User: What chemical problem does this site pose for a binder?

Advisor: The target, an AraC-type DNA-binding protein from Cytophagales, presents a largely helical surface where leucine, methionine and aromatic side chains lie among polar and charged ones. A binder has to cover the greasy parts without burying polar groups unpartnered. All structures and outcomes here come from a structural model, so they are plausible predictions that no measurement has confirmed.

User: These are the starting sequences.

Target: MEEQKPYLQSDLSLSKLAGQLNTSPHHLSQLLNDRLDQSFFDMLATYRVREAQLLLNDPATAHLKIDEIAERVGYNSTSAFHTAFKRLTNQTPAQFRAKGLGQGA

Minibinder: SEEYFKQVSENLELMKSGRDEFIELRKEHPGNPNVEDMIEILSKVIIYLEMLLKQGVTEEDAKEAKKIVGKAEFHSKLAIDLVLN

Modelled complex:
């Protein structure tokens, strides 16, 4: 009982975290729903950014403004698009287009 | 009830099987964040389902568990697609 050191175990579980947060299964399910929703949006952002990259480098859509690209790939907010794009590609959409069109042209 | 216990038990085995698939996928894609995220998520869902089975499963527990498992299954399919494509 006294020599319990769960924090040293590599299998630290959500059960231990829930216990530390004084959590019931109801609270644990709320945490899981939030985590799953976050994971869903992260994966969706990956798909949307991949599509945006294609549009940014396609001469047929090179005339589109960044906010038009953002809207086409499903963002209601250009700010959210810029954040996701920079996080996933380490560049702004404008930087990416400038490099791609210069190289492709 | 026994019906709800069986449903959650089946969901638990589904999540364990899914986690095993991602552990195998990790061997081919070491360090891939989508693979690591899914292993973490599925492990947490497994713990949640195990907690429900230990305390007794109500109808509300079974409904919530089915919702969480459905989300996790959908995310698994997306993660596999992102890893392979």
């Amino acid at each position: 009982m006294e020599e319990q050191k769960p924090y040293l175990q590599s299998d630290l579980s959500l059960s231990k975290l829930a216990g530390q947060l004084n959590t019931s299964p109801h609270h644990l399910s709320q945490l899981l729903n939030d985590r799953l929703d976050q994971s869903f949006f992260d994966m969706l952002a990956t798909y949307r950014v991949r599509e945006a990259q294609l549009l940014l480098n396609d001469p047929a859509t090179a005339h589109l403004k960044i906010d038009e690209i953002a809207e086409r790939v499903g963002y209601n907010s250009t700010s959210a698009f810029h954040t996701a794009f920079k996080r996933l590609t380490n560049q702004t959409p404008a930087q990416f287009r400038a490099k791609g069109l210069g190289q492709g042209a | 009830s026994e019906e709800y216990f069986k449903q959650v038990s089946e969901n638990l085995e589904l999540m364990k099987s899914g986690r095993d698939e991602f552990i195998e996928l990790r061997k081919e894609h070491p360090g891939n964040p989508n693979v690591e995220d899914m292993i973490e998520i599925l492990s947490k869902v497994i713990i949640y389902l195990e907690m429900l089975l230990k305390q007794g499963v109500t109808e509300e527990d079974a409904k919530e568990a089915k919702k969480i498992v459905g989300k996790a299954e959908f995310h698994s399919k997306l993660a596999i697609d992102l890893v392979l494509n």

Every substitution is in the binder, and each trial is compared with the running best, initially this design. What happens with Met51→Ile and Asn85→Gln?

Advisor: The pair is predicted to be damaging. Met51, in the binder's second helix, lies against target Pro25 and Leu28, while Asn85, at the chain's end, grazes target Arg50. The variant has no reliable placement on the target, and this trial cannot apportion the blame.

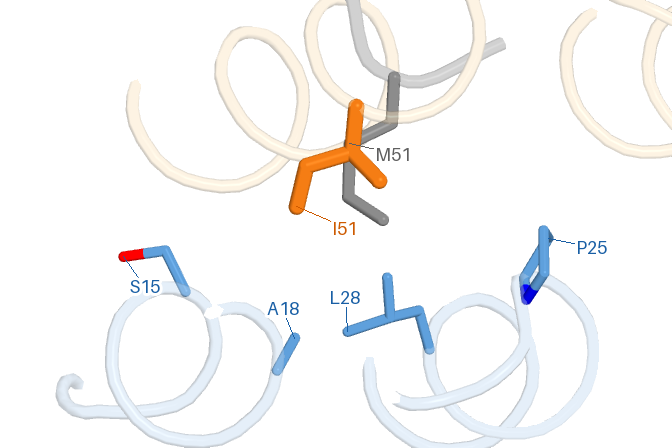
Met51→Ile near target Pro25 and Leu28, with the old side chain gray, the new one orange and target residues blue. Each close-up shows one of several predicted models, with close polar atoms joined by dashes; some don't hold up in repeat predictions, and the text doesn't count them.

User: What about Ile41→Phe with Glu64→Lys?

Advisor: These are predicted to be severely damaging, leaving no trustworthy pose. Ile41, in the second helix, rests against target Arg35 and Leu36. Glu64, in the third, touches target Ser29 and hydrogen-bonds to Asn33. Either the bulkier ring or the reversed charge could be responsible.

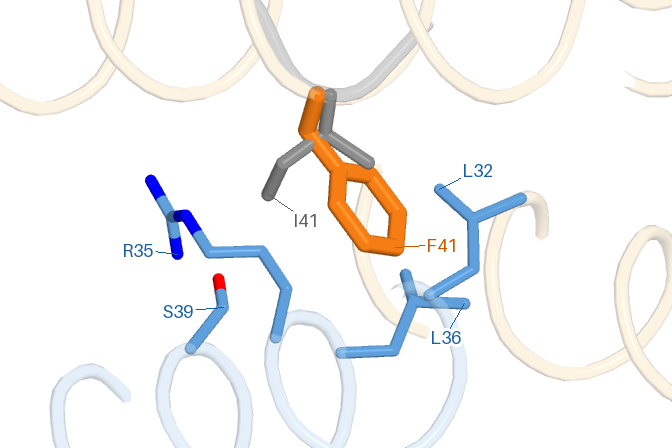
Ile41→Phe, overlaid on the earlier pose, near target Leu32, Arg35 and Leu36.

User: And Asn85→Gln alone?

Advisor: It is predicted to be damaging. The longer amide reaches target Arg50 and forms a hydrogen bond, but binder Asp81 stops nestling against target Tyr47. A bond at an exposed chain end competes with water and may be worth too little to compensate.

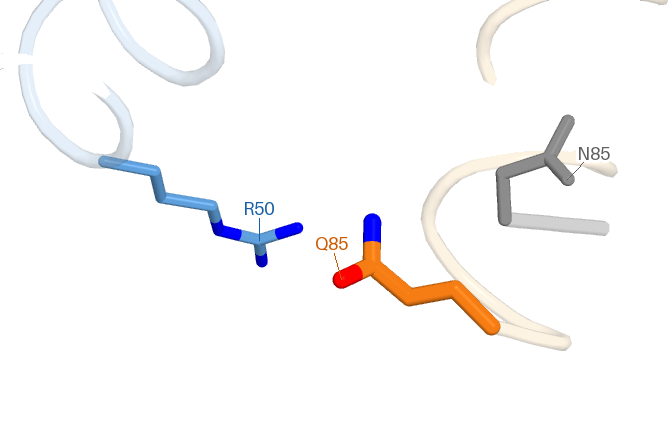
Asn85→Gln beside target Arg50.

User: How does Asp81→Val fare?

Advisor: It is predicted to be very damaging, and the complex becomes uncertain. Asp81, late in the third helix, both touches and hydrogen-bonds to target Tyr47. Valine's side chain cannot make that bond and is less suited to helices, and either may matter.

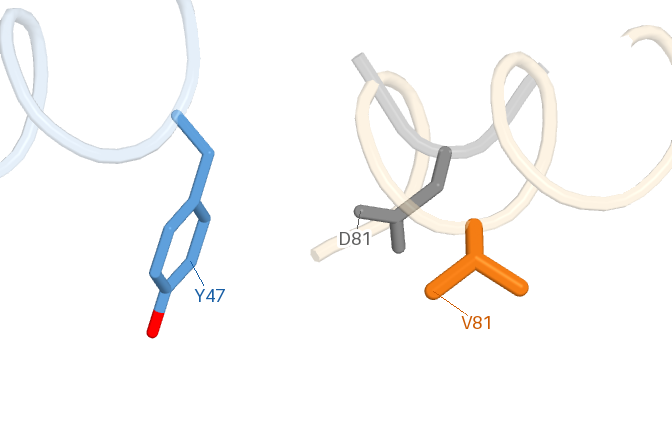
Asp81→Val beside target Tyr47.

User: What do Lys44→Ile and Tyr48→Val do?

Advisor: Together they are predicted to be severely damaging, with no dependable pose. In the second helix, Lys44 contacts target Leu14, and Tyr48 spreads across target Pro25, Leu28, Ser29 and Leu32. Valine probably cannot cover that patch, though its effect is not isolated.

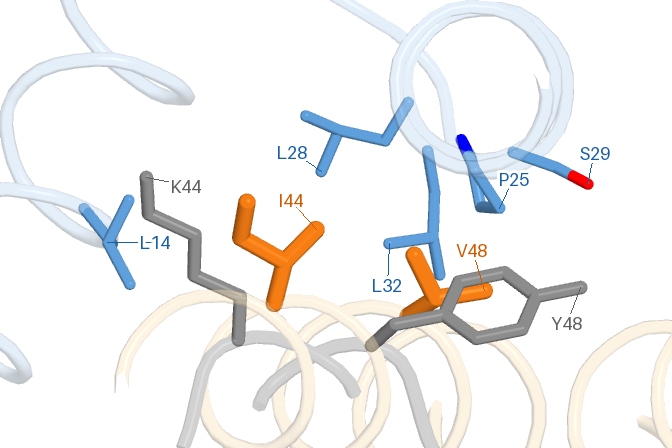
Lys44→Ile and Tyr48→Val near target Leu14, Pro25, Leu28 and Leu32.

User: What about Lys67→Glu?

Advisor: This charge reversal is predicted to be highly damaging, and no clear pose emerges. Lys67, in the third helix, only brushes target Asn33, so its contacts don't explain the result. Repulsion from nearby acidic residues is one possibility.

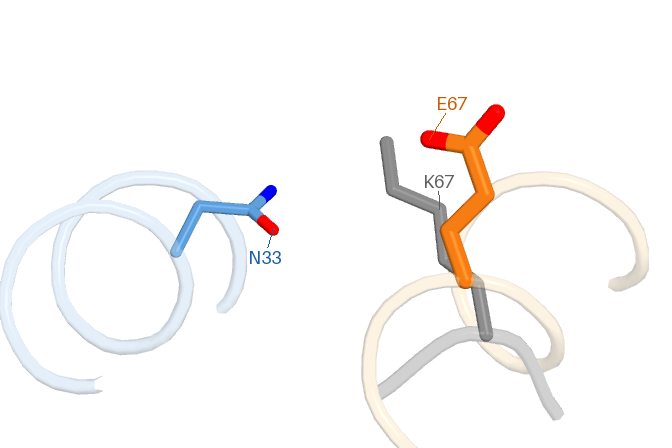
Lys67→Glu beside target Asn33.

User: And Lys71→Gln?

Advisor: It is predicted to be damaging. From the third helix, Lys71 hydrogen-bonds to target Asn33, lies along target Leu36 and forms a salt bridge with target Asp37. The variant cannot be placed reliably. Glutamine can still hydrogen-bond, which suggests that lysine's charge or reach matters.

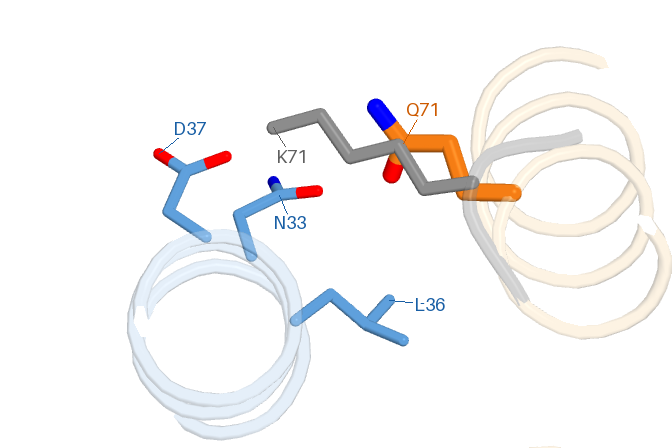
Lys71→Gln near target Asn33, Leu36 and Asp37.

User: What does Ala79→Val do?

Advisor: It is predicted to be tolerated, with essentially no change. Ala79, in the third helix, skims target Met43, and valine makes fuller contact. Binder Met51 gains target Ser24, but binder Met38 loses Met43, so gains and losses may cancel. The running best keeps alanine.

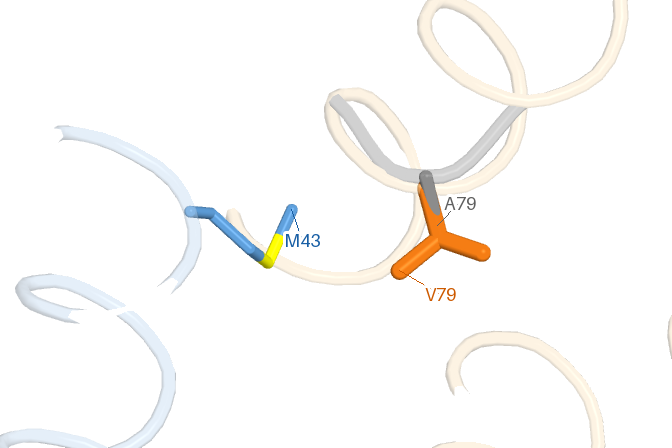
Ala79→Val beside target Met43.

User: How about Lys71→Asn with Leu82→His?

Advisor: The combination is predicted to be severely damaging and yields no credible pose. Asparagine lacks the charge for Lys71's salt bridge. Leu82, near the end of the third helix, sits against target Met43, Thr46 and Tyr47, a largely nonpolar patch that may suit histidine poorly.

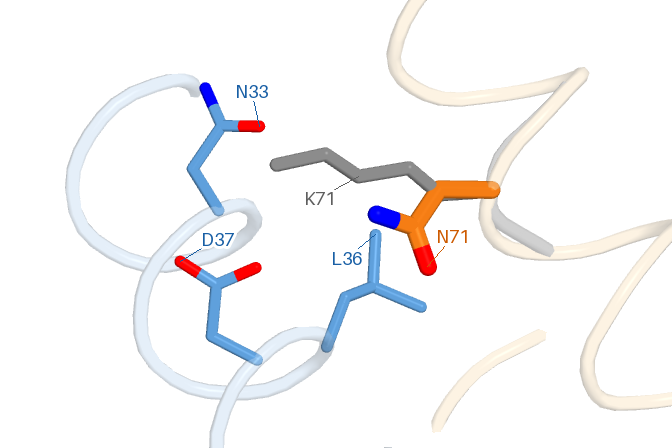
Lys71→Asn, overlaid on the earlier pose, near target Asn33, Leu36 and Asp37.

User: And Leu52→Pro with Ala79→Phe?

Advisor: They are predicted to be very damaging, leaving the pose unresolved. Leu52 touches target Pro25 from the second helix, which a proline could distort because it lacks a backbone amide hydrogen. Phenylalanine might also crowd target Met43, which Ala79 just reaches.

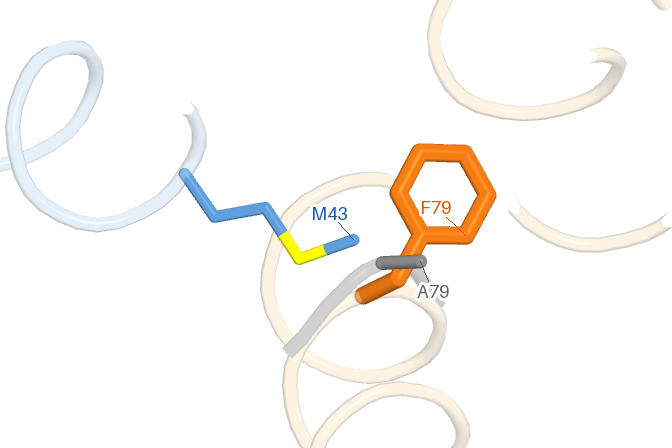
Ala79→Phe, overlaid on the earlier pose, beside target Met43.

User: What happens with Tyr48→Phe?

Advisor: It is predicted to be severely damaging, with no convincing pose. The ring that covers target Pro25, Leu28, Ser29 and Leu32 remains, and only the hydroxyl goes. Tyr48 shows no hydrogen bond to the target, so the contacts leave this sensitivity unexplained.

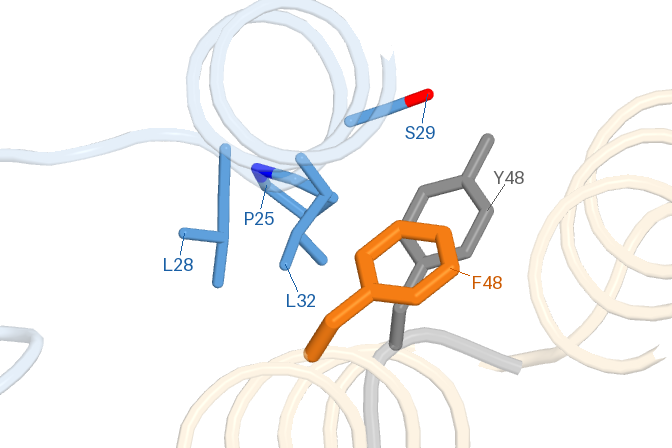
Tyr48→Phe near target Pro25, Leu28, Ser29 and Leu32.

User: And Leu82→Val?

Advisor: The substitution is predicted to be damaging. Valine keeps the contact with target Tyr47 and the backbone hydrogen bond with target Arg50, but no longer reaches target Met43 or Thr46. Binder Met38 also loses Met43. Leucine's length apparently matters along with its hydrophobicity.

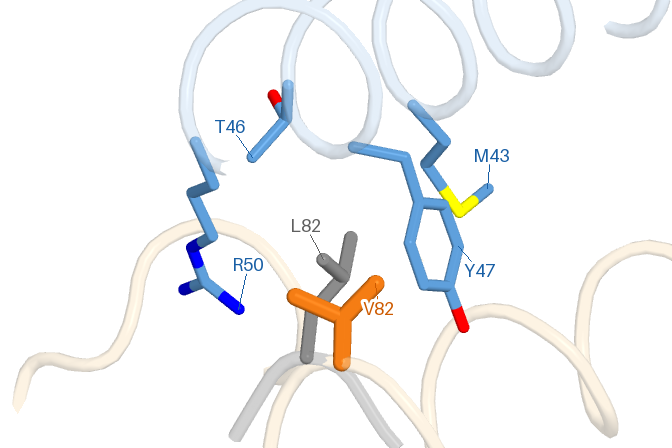
Leu82→Val near target Met43, Thr46, Tyr47 and Arg50.

User: What about Asn34→Tyr with His75→Leu?

Advisor: This pair is predicted to be strongly advantageous and becomes the running best. Asn34, early in the second helix, has no lasting target contact, whereas tyrosine meets target Met43 and hydrogen-bonds to Thr46. His75, in the third helix, touches target Leu36, Phe40 and Met43 and hydrogen-bonds to the Leu36 backbone. Leucine gives up that bond and lies against target Leu36, Ser39 and Phe40. Binder Leu82 also loses its backbone bond with target Arg50. Better nonpolar coverage plausibly outweighs these losses, but neither substitution can be credited alone.

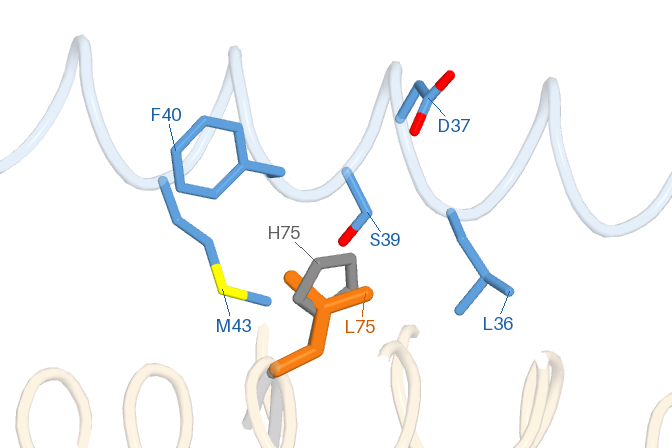
His75→Leu near target Leu36, Ser39, Phe40 and Met43.

User: On that design, how do Ala79→Val and Leu82→Gln fare?

Advisor: They are predicted to be damaging. Ala79 now sits against target Met43, which valine only grazes. Gln82 keeps Met43 and hydrogen-bonds with target Arg50 and, through backbone, Tyr47, but loses leucine's packing with Thr46 and Tyr47. Binder Leu75 also loses target Leu36 and Phe40, and Asp81 its packing with Tyr47. The polar bonds seem a poor exchange for close fit.

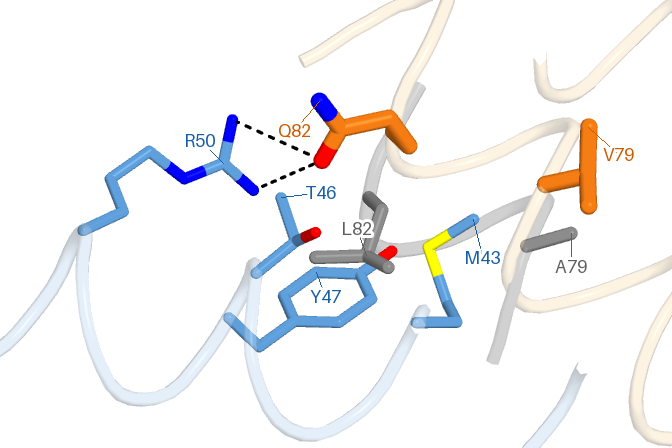
Ala79→Val and Leu82→Gln near target Met43, Thr46, Tyr47 and Arg50.

User: And Tyr34→Gln with Asp37→Tyr?

Advisor: These are predicted to be damaging. Gln34 still touches target Met43 but drops the bond to Thr46. In the second helix, Tyr37 retains binder Asp37's hydrogen bond to target Ser39 and leans on Ser39 and Arg35, but forfeits the Arg35 salt bridge. Binder Leu78 and Asp81 lose hydrogen bonds with target Tyr47, and Leu75 loses target Leu36. The missing polar links may explain the decline.

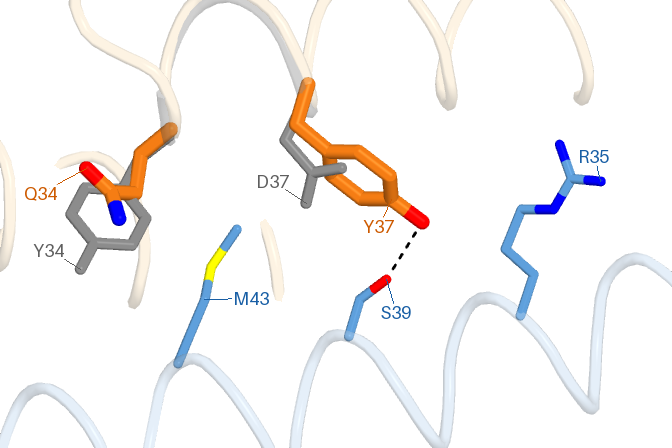
Tyr34→Gln and Asp37→Tyr near target Arg35, Ser39 and Met43, with the old binder overlaid on the new pose.

User: What do Met51→Ile and Leu75→Ile do?

Advisor: The pair is predicted to be tolerated, about level with the running best, and is not carried forward. Met51 here contacts target Thr23, Ser24 and Pro25, while isoleucine merely brushes Leu28. Ile75 keeps target Leu36 and Phe40 and trades Ser39 for Met43. Both positions appear to allow some variation in nonpolar shape, unless the effects offset each other.

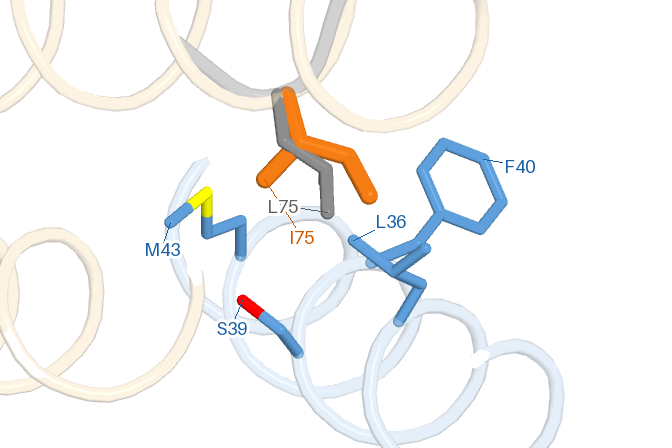
Leu75→Ile near target Leu36, Ser39, Phe40 and Met43, with the old binder overlaid on the new pose.

User: How about Phe74→Asn?

Advisor: It is predicted to be advantageous and joins the running best. Phe74, in the third helix, presses against target Phe40, which asparagine scarcely reaches. Binder Asp37 gains target Met43, Leu78 gains target Leu44, and Leu82 regains its backbone bond with target Arg50. Meanwhile, Tyr34 loses its bond to target Thr46, Leu75 its contact with target Leu36, and Leu78 its backbone bond with target Tyr47. Removing the ring may let the helix settle better, though these mixed changes give no clear explanation.

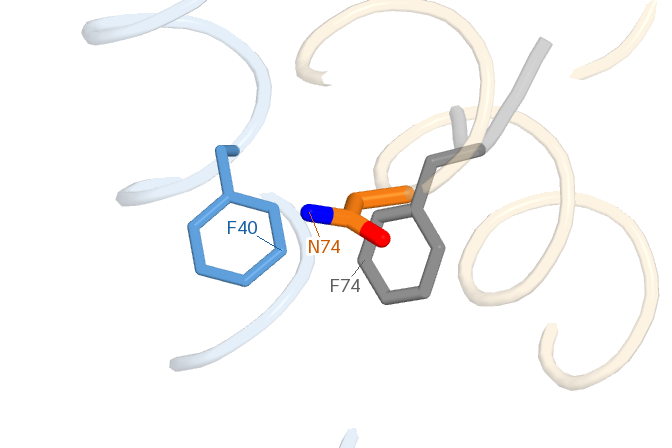
Phe74→Asn beside target Phe40.

User: And Glu64→Gly?

Advisor: It is predicted to be tolerated, making no real difference, so the running best keeps glutamate. Glycine gives up both the contact with target Ser29 and the hydrogen bond to Asn33, suggesting that these contribute little in this design.

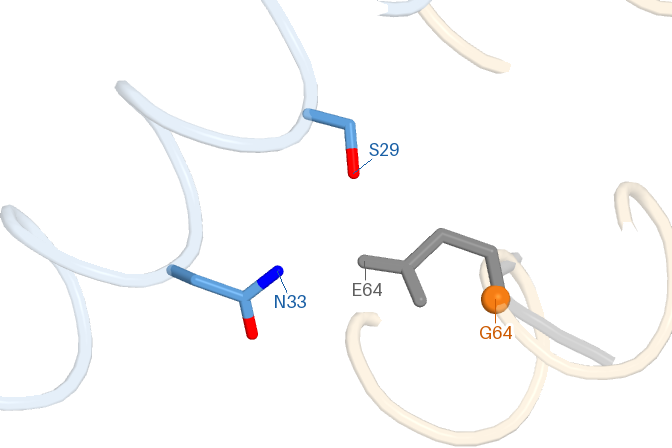
Glu64→Gly near target Ser29 and Asn33.

User: What about Lys71→Arg with Leu82→Asn?

Advisor: They are predicted to be severely damaging, with no reliable pose. Arginine keeps the charge but may fit differently among target Asn33, Leu36 and Asp37. Asparagine puts a short polar group where leucine meets target Met43, Thr46, Tyr47 and Arg50. Either could be the cause.

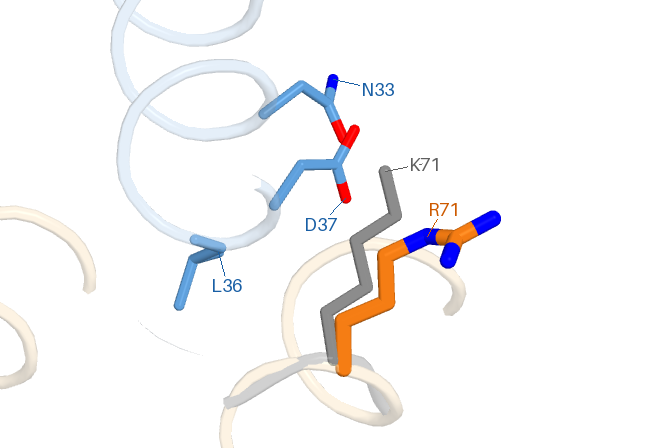
Lys71→Arg, overlaid on the earlier pose, near target Asn33, Leu36 and Asp37.

User: Which design is best overall?

Advisor: The one carrying Asn34→Tyr, His75→Leu and Phe74→Asn. It is predicted to be far better than the start, with a confidently modelled interface.

Final design: SEEYFKQVSENLELMKSGRDEFIELRKEHPGNPYVEDMIEILSKVIIYLEMLLKQGVTEEDAKEAKKIVGKAENLSKLAIDLVLN

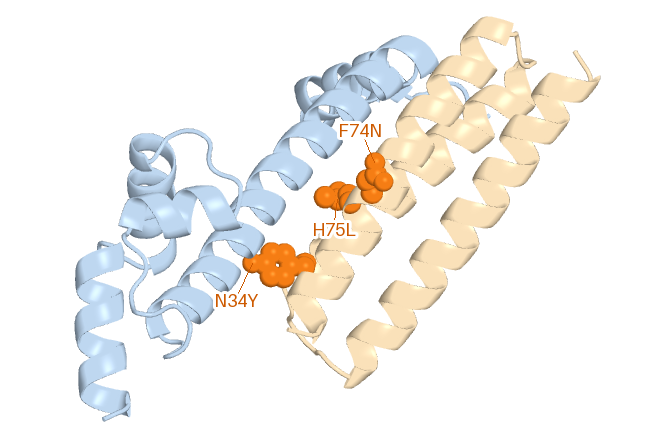
The whole final complex, with the target pale blue, the binder pale orange and side chains that differ from the start as orange spheres.

User: So what does this target want from a binder?

Advisor: The predictions favor nonpolar coverage of two patches. Binder Tyr48, flanked by Met51 and Leu52, covers the area around target Pro25, Leu28 and Leu32, and needs tyrosine rather than phenylalanine. Binder Leu75, Leu78 and Leu82 cover the stretch around target Phe40, Met43 and Tyr47, with Tyr34 alongside. Leucine or isoleucine suits position 75, position 82 prefers leucine, and position 74 does better with asparagine than phenylalanine.

Among the binder's charged residues, they favor keeping Lys71 opposite target Asp37, Asp81 against target Tyr47, and Lys67 near target Asn33. Binder Asp37 and Glu40 both form salt bridges with target Arg35, while Glu64's contacts appear dispensable.

The predictions argue against shortening Leu82, neutralizing Lys71 or making position 67 acidic. Polar residues at 82 also fare poorly, though they appear only in paired substitutions. An added hydrogen bond is best not counted as a gain when it comes at the cost of close packing.